The target is 4a-hydroxytetrahydrobiopterin dehydratase from Candidatus Nanohaloarchaeota archaeon SVXNc.

Target sequence: MSEEPLAEDEVDRKLQELEIWGQVGDKLATEIEFNSYKEAVFFANTVFSVAEKQFHHPKVTVEYGSVIIDVTTHEAEGLTEKDFAFAKEVEENLGEMDWS

Starting nanobody, numbered sequentially along the chain: QVQLVESGGGLVQAGGSLTLSCVASGRTDRIFSMGWFRQAPGKEREFVAAIKWRSGSTNYADSVKGRFTISRDDAKNTVYLQMNSLKPEETAVYYCAASMLPYSIDDINNVEYWGQGTQVTVSS

In silico complex, binder last:
Amino acid sequence: MSEEPLAEDEVDRKLQELEIWGQVGDKLATEIEFNSYKEAVFFANTVFSVAEKQFHHPKVTVEYGSVIIDVTTHEAEGLTEKDFAFAKEVEENLGEMDWS
Amino acid sequence: QVQLVESGGGLVQAGGSLTLSCVASGRTDRIFSMGWFRQAPGKEREFVAAIKWRSGSTNYADSVKGRFTISRDDAKNTVYLQMNSLKPEETAVYYCAASMLPYSIDDINNVEYWGQGTQVTVSS
Repeated sequence: MSEEPLAEDEVDRKLQELEIWGQVGDKLATEIEFNSYKEAVFFANTVFSVAEKQFHHPKVTVEYGSVIIDVTTHEAEGLTEKDFAFAKEVEENLGEMDWS
Repeated sequence: QVQLVESGGGLVQAGGSLTLSCVASGRTDRIFSMGWFRQAPGKEREFVAAIKWRSGSTNYADSVKGRFTISRDDAKNTVYLQMNSLKPEETAVYYCAASMLPYSIDDINNVEYWGQGTQVTVSS
């Protein structure tokens, strides 16, 4: 149920393993630009699938040409392994969805 | 703290090329993105190009797509702006910009650090 948040130096180390994510307060955040609203919607749907697969749910904002994602572990009042597992899978799916 | 120092500005004929450089120093390990804005006399500062440091992803203002290229050299903490086919209306002070936040700096409100600027003058 409750989890302890990761220490700041551990957060810093895990962030170095991600390419598109950064820390904003107690959240991981990213903004991903797309050439069209259709592409943004397709990617947002992928993010929703990752959220259900991992049972860890972000805030997702879809704009005409971008998707903004914020994720945190509310019960820990900070960042946990769940947040980084989520961020990593989203990043991996982005690479696969951009024409490979 | 991040300090940004631009170089490479100058006078160039219309249709010519110029390369701008921006060297970052200080807490460069935390830089998420770097880029370029420009400001012509009497006009607002406008976005030109940006690059996300770790992913290499680039973004350009529509007016420069296909003519300008942003790139980086990780070892030197330097970003470059290659400007080709320059037009007289691109005469401006060009500013290096950076942010440690993971949001697009094509929105000027997301820029955290500015250089002092370098003048580019394109003569007809």

All structures and binding effects here are computed, not measured.

The first mutant of the nanobody is R30->Y + K52->Y + R54->I. In CDR1, R30 forms a salt bridge with target D12. In CDR2, K52 hydrogen-bonds to the target's E31 backbone and pairs with E33, while R54 hydrogen-bonds to its L18 backbone and rests against E19. The predicted consequence is greatly weakened binding, and the starting design remains the parent (the best design so far). The mutant has no reliable placement on the target. Removing three positive charges from an acidic surface is a plausible cause, though their shares can't be separated.

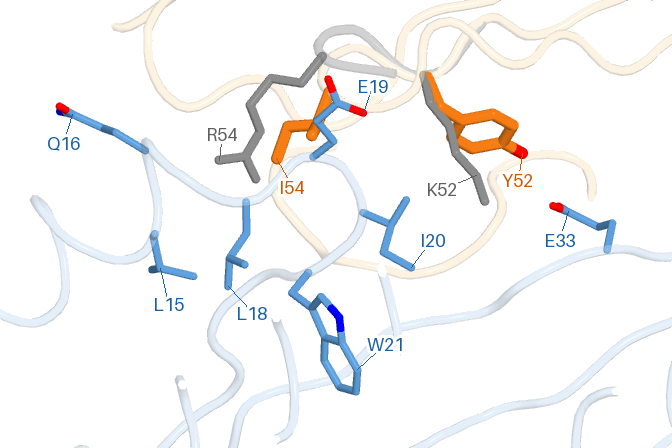
R54->I and K52->Y overlaid on the parent's pose near target L18, E19 and E33, with old side chains gray, new ones orange and target residues blue. The close-ups each come from a single predicted structure, whose polar contacts are dashed; a bond that most other predictions lack is treated as absent in the text.

Next is M100->E, at a CDR3 position with no consistent target contact. Modelled in complex, this variant appears to be a stronger binder, and it becomes the parent. E100 makes no lasting contact either, so the contacts don't explain the gain.

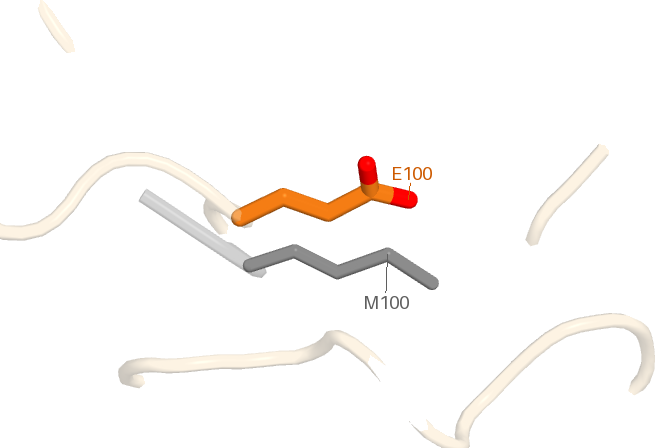
M100->E, with no target residue close enough to draw.

In R30->S + W53->L + N109->D, R30 by now only grazes target D12, while W53 in CDR2 and N109 in CDR3 have no persistent contacts. Following these substitutions, predicted binding is enhanced, and all three are carried forward. None of the new residues engages the target steadily. The original R30 salt bridge seems dispensable, but the source of the improvement is unclear.

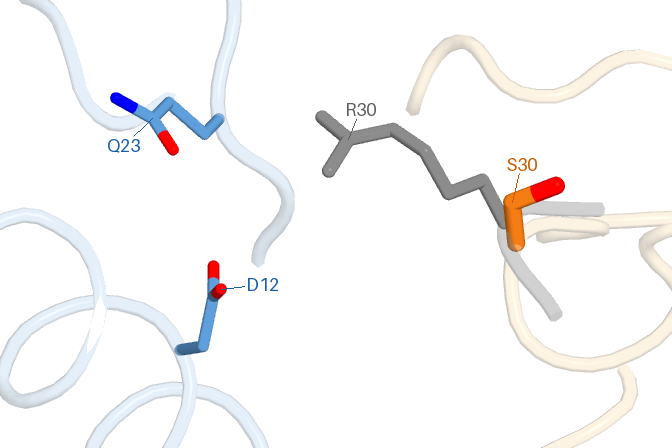
R30->S near target D12 and Q23.

S55->A + I105->L + D107->N changes a CDR2 serine lying against target E19 and two CDR3 residues without regular contacts. The prediction places this mutant above the parent, which it replaces. A55 still touches E19, L105 and N107 stay out of the interface, and binder S104 now packs against target E33. Dropping a negative charge near an acidic target may help, though the earlier gains added such charges and no substitution here is tested alone.

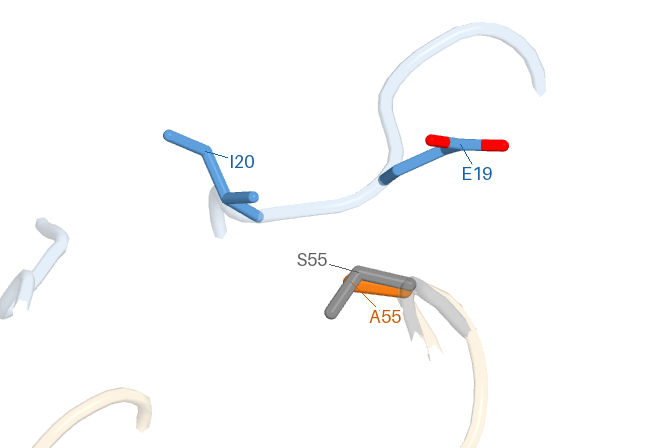
S55->A beside target E19 and I20.

Now take K52->H + R54->S + Y103->F. K52 holds target E31 and E33. R54, in this parent, hydrogen-bonds to Q16 and the L15 and L18 backbones, and packs against Q16 and E19. Y103 in CDR3 covers target V24, A29 and I68. With these substitutions in place, predicted binding is much weaker, and the parent stays. No convincing complex emerges. Phenylalanine keeps the ring, so I suspect the shorter, largely uncharged CDR2 replacements more, but that is inference.

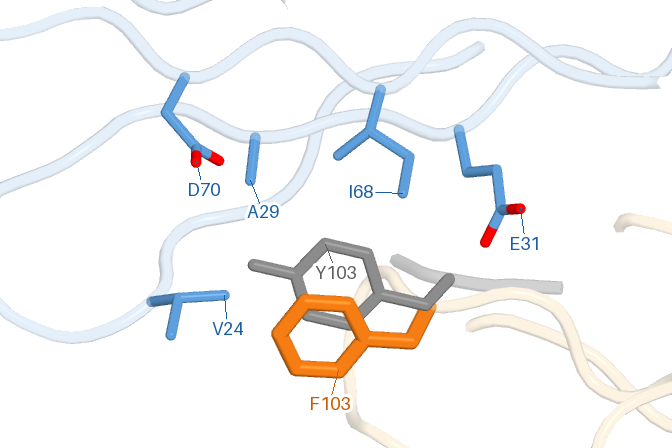
Y103->F overlaid on the parent's pose near target V24, A29, I68 and D70.

F32->L + P102->F + Y103->R alters the nonpolar contacts. F32 in CDR1 leans on target I20. P102 in CDR3 sits against target G22, V24 and A29 and shares a backbone hydrogen bond with E31, and Y103 lies alongside it. This variant is expected to bind far less strongly than the parent and is dropped. Its binding position is unresolved. A bulky ring in proline's place and a charge over a hydrophobic patch could each be responsible.

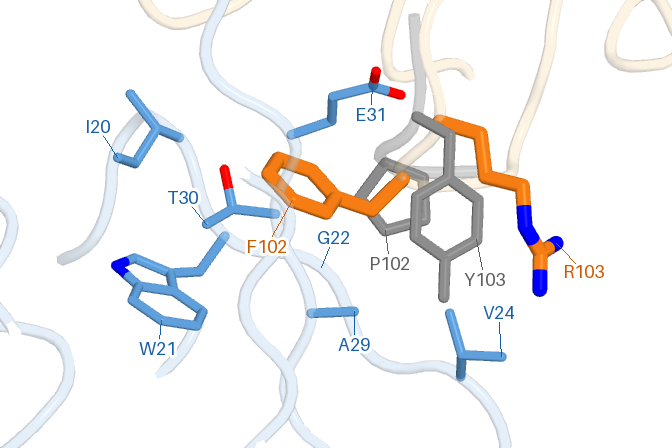
P102->F and Y103->R overlaid on the parent's pose near target G22, V24, A29 and E31.

In K52->R + S99->A + D106->S, only K52 has steady contacts beforehand, with target E31 and E33; the other two are in CDR3. The computed consequence is weakened binding, so the parent is kept. R52 retains the hydrogen bond to the E31 backbone but loses the salt bridge, while binder S106 and N59 pick up hydrogen bonds to E33. Positive charge alone may be insufficient at 52, with lysine's geometry serving both partners better, although the accompanying substitutions cloud the comparison.

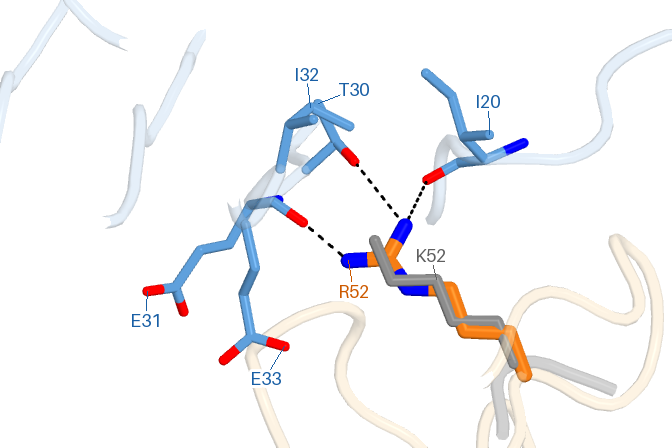
K52->R near target E31, I32 and E33.

R54->K + P102->H + S104->V touches R54's network around target L15 to E19, P102's seat on the target strands, and S104. That CDR3 serine hydrogen-bonds to target E31 through the backbone and also to E33, packing against both. The modelled variant looks like a much weaker binder and is discarded. It finds no dependable pose. Lysine offers fewer hydrogen-bond donors than arginine, histidine is larger than proline, and valine lacks a hydroxyl, so there are three suspects.

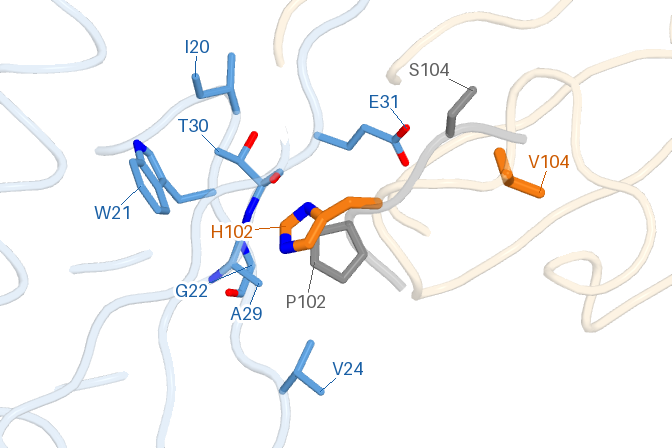
P102->H and S104->V overlaid on the parent's pose near target G22, V24, A29 and E31.

S104->T adds just a methyl group to the serine that sits against target E31 and E33. Following this substitution, predicted binding is reduced, and serine stays. T104 keeps the backbone bond and the packing, but its other hydrogen bond goes to E31 instead of E33, and binder Y103 loses touch with target I68. The branch probably redirects the hydroxyl and nudges the loop.

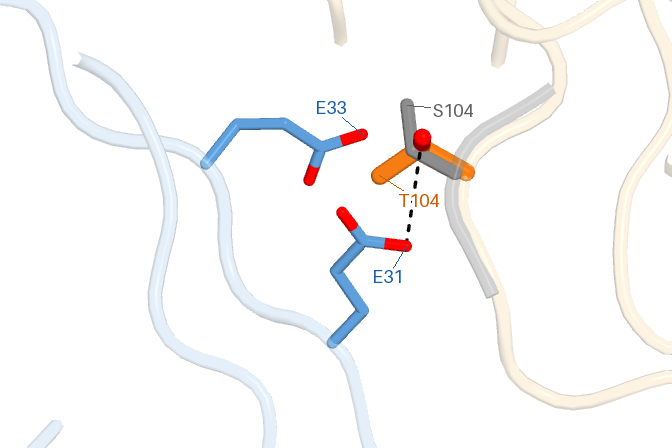
S104->T beside target E31 and E33.

F32->T + K52->H + A55->E replaces the residues that meet target I20, the E31 and E33 pair, and E19, respectively. Computation puts this mutant far below the parent, which is retained. The model can't settle on a docking position. Glutamate at 55 would face another glutamate, histidine probably can't reproduce lysine's salt bridge, and threonine offers I20 less surface. Any of these could contribute.

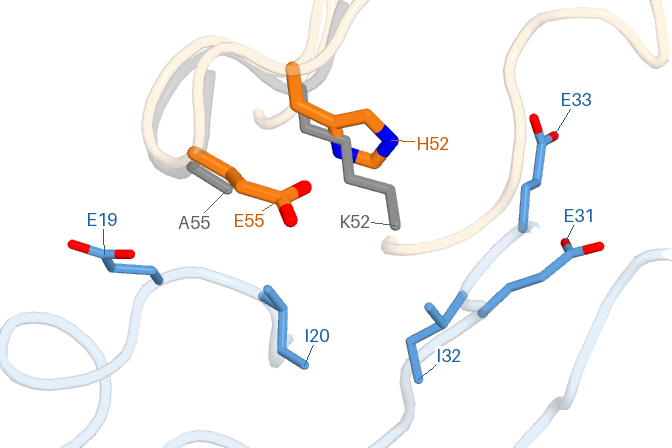
K52->H and A55->E near target E19, I20, E31 and E33.

P102->Y changes only the proline nestled against target G22, V24 and A29 and backbone-bonded to E31. With tyrosine in place, modelled binding is much weaker than the parent's, and it is not adopted. One substitution is enough to leave the complex uncertain. Proline is compact and restricts the backbone, so it likely both fits this shallow spot and holds CDR3 in shape for the bond to E31.

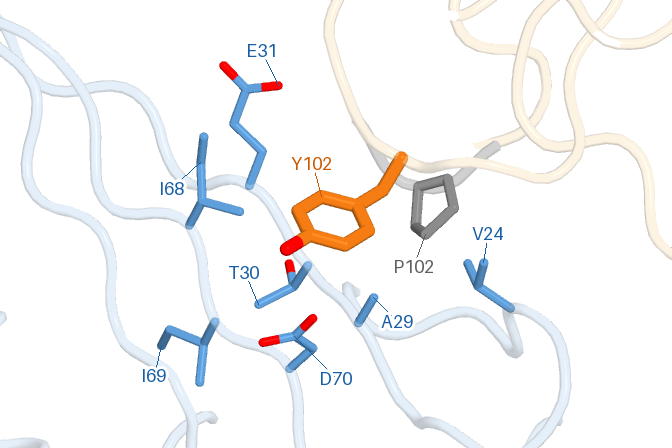
P102->Y near target V24, A29, E31 and I68.

R54->M tests the arginine that hydrogen-bonds to target L15, Q16 and L18, where a helix runs into a loop. The variant is predicted to bind far less strongly, so arginine stays. M54 still lies against E19, but all those hydrogen bonds disappear, along with the packing on Q16. Helix ends expose backbone carbonyls that suit a guanidinium group, and methionine supplies length without any side-chain donors.

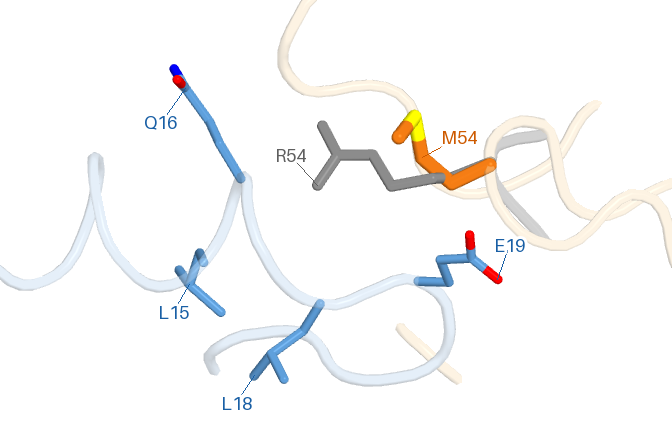
R54->M near target L15, Q16, L18 and E19.

S104->H puts a ring where serine meets target E31 and E33. The expected consequence is sharply weakened binding, and the parent is unchanged. H104 itself hydrogen-bonds to both glutamates, but its neighbours suffer. Binder K52 loses its salt bridge, R54 its bond to the target's L15 backbone, and Y103 its contact with target I68, while binder D106 ends up near the like-charged E33. The larger side chain seems to make its own contacts by displacing the rest of the interface.

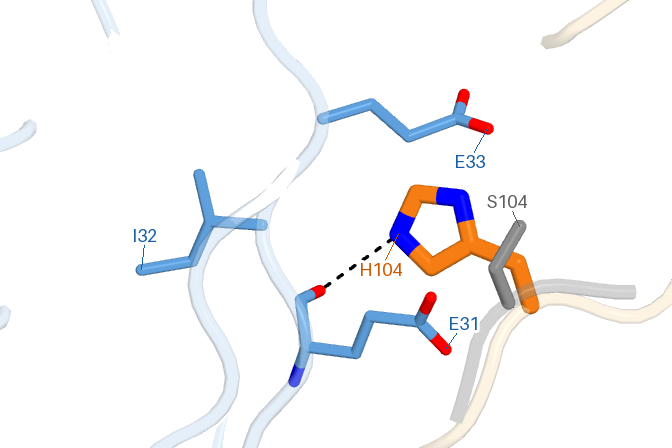
S104->H beside target E31, I32 and E33.

K52->F swaps out only the lysine that links the target's E31 backbone and E33 side chain. In the model this variant appears to be a far weaker binder, and it is set aside. No trustworthy pose is found. A phenyl ring can neither donate the hydrogen bond nor balance the carboxylate, which supports a polar, charged role for this position.

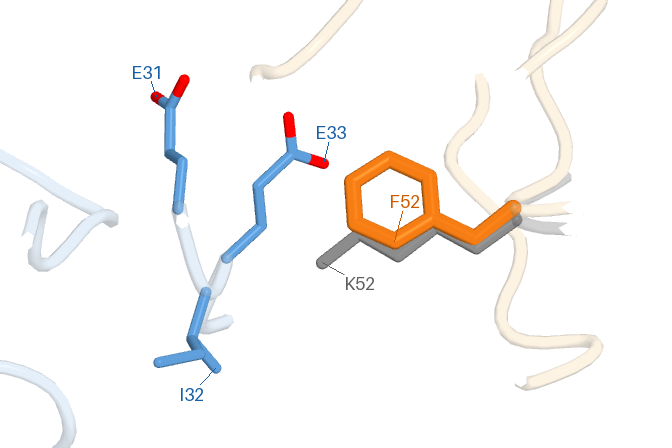
K52->F near target E31, I32 and E33.

R54->I + P102->R + S104->A changes the residues at the target's helix end, its G22, V24 and A29 patch, and its E31 and E33 pair. Following these substitutions, computed binding is greatly reduced, so none is kept. The nanobody has no well-defined position. Isoleucine lacks side-chain donors just as methionine does, which might be enough, and the other two remove proline's constraint and serine's hydroxyl.

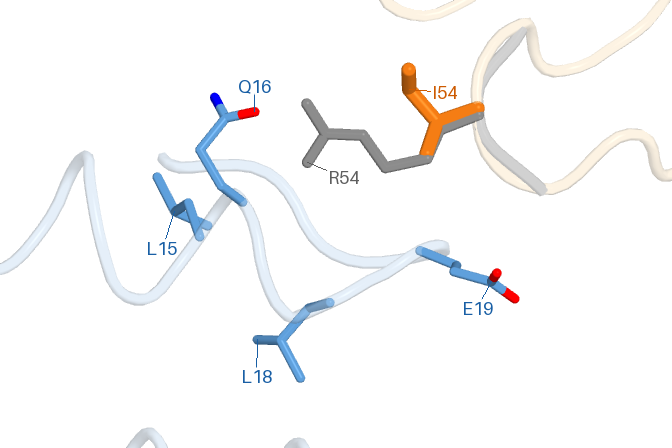
R54->I overlaid on the parent's pose near target L15, Q16, L18 and E19.

K52->R + S99->A + S104->P alters both residues that hydrogen-bond to target E31 and E33, plus the non-contacting S99. The prediction ranks it far below the parent, and it goes no further. The pose is uncertain, whereas the earlier mutant with R52 and A99 still docked. That points toward P104, which has neither a backbone NH nor a hydroxyl, although the earlier mutant also differed at 106.

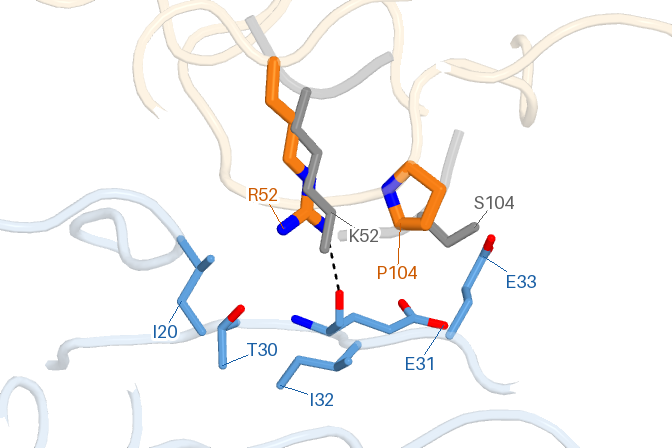
K52->R and S104->P near target T30, E31 and E33.

F32->L + A55->G + S104->G shrinks the side chains touching target I20, E19, and E31 and E33, respectively. With these in place, predicted binding is much weaker, and the parent stands. L32 only brushes target G22, G55 scarcely reaches E19, and G104 keeps just its backbone bond to E31. Elsewhere, K52's salt bridge, R54's packing on target Q16 and P102's backbone bond are lost, and binder D106 approaches target E33. Less packing and floppier loops probably loosen the whole site.

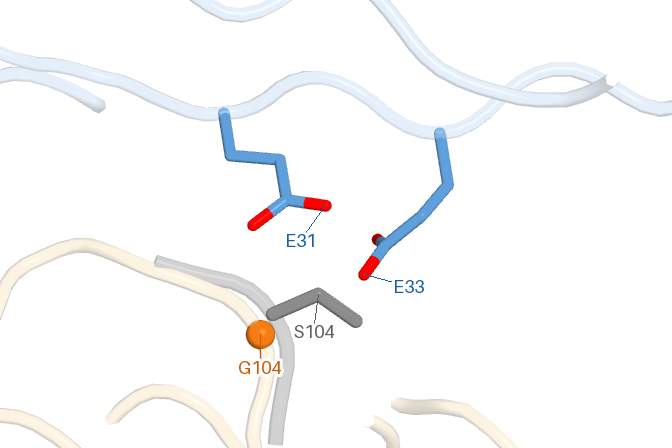
S104->G beside target E31 and E33.

A55->N enlarges the alanine resting against target E19. This variant is computed to bind less strongly than the parent, so alanine is retained. N55 still touches E19, and binder Y103 gains a hydrogen bond to target D70, but S104 stops packing against target E33. The larger residue may shift the nanobody a little, at a cost the new bond doesn't repay.

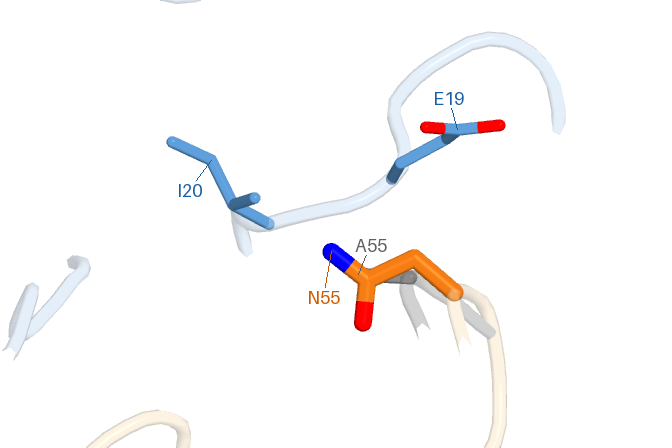
A55->N beside target E19 and I20.

R54->I + P102->V + Y103->M replaces the arginine at the target's helix end and the CDR3 pair covering target G22, V24, A29 and I68. The predicted consequence is severely weakened binding, and the parent is kept. No credible complex forms in the model. Staying hydrophobic at 102 and 103 doesn't rescue this mutant, but the loss of R54 prevents judging either substitution separately.

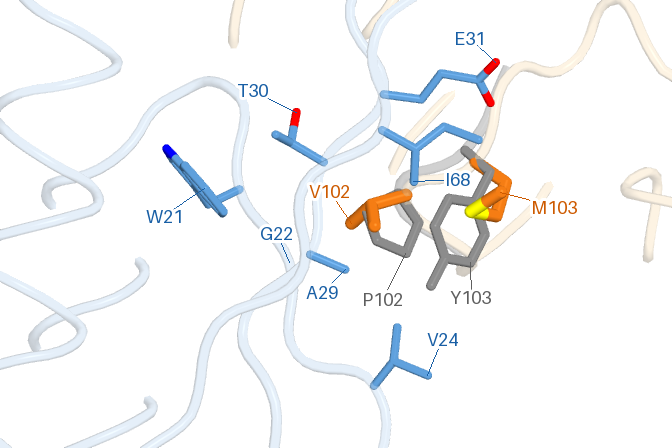
P102->V and Y103->M overlaid on the parent's pose near target G22, V24, A29 and I68.

The best design overall carries R30->S + W53->L + S55->A + M100->E + I105->L + D107->N + N109->D. It is predicted to bind far better than the starting nanobody, with a confidently modelled interface in which binder N59 also packs against target E33.

Final sequence: QVQLVESGGGLVQAGGSLTLSCVASGRTDSIFSMGWFRQAPGKEREFVAAIKLRAGSTNYADSVKGRFTISRDDAKNTVYLQMNSLKPEETAVYYCAASELPYSLDNIDNVEYWGQGTQVTVSS

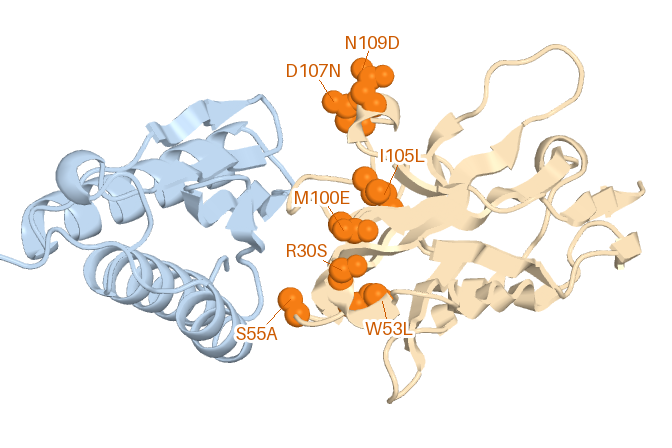
The whole final complex, with the target pale blue, the binder pale orange and side chains that differ from the start as orange spheres.

For this target, the predictions favor a binder built around K52, R54, P102 and S104. Position 52 suits lysine, which reaches both the target's E31 backbone and E33. Position 54 suits arginine, with several donors for the end of the target helix. Position 102 suits a compact, rigid proline against the target strands, and 104 a small, unbranched serine that bonds to E33 without crowding its neighbours.

Around these, the models favor a small alanine at 55 against target E19, F32 on target I20, and Y103 over target V24, A29 and I68, though the two aromatics were only changed in combinations. They disfavor nonpolar replacements at 52 or 54, extra bulk at 55, 102 or 104, and new hydrogen bonds bought at the expense of existing contacts. All the predicted gains come from mutants that leave the core intact and change its surroundings, mostly at positions with no steady target contact.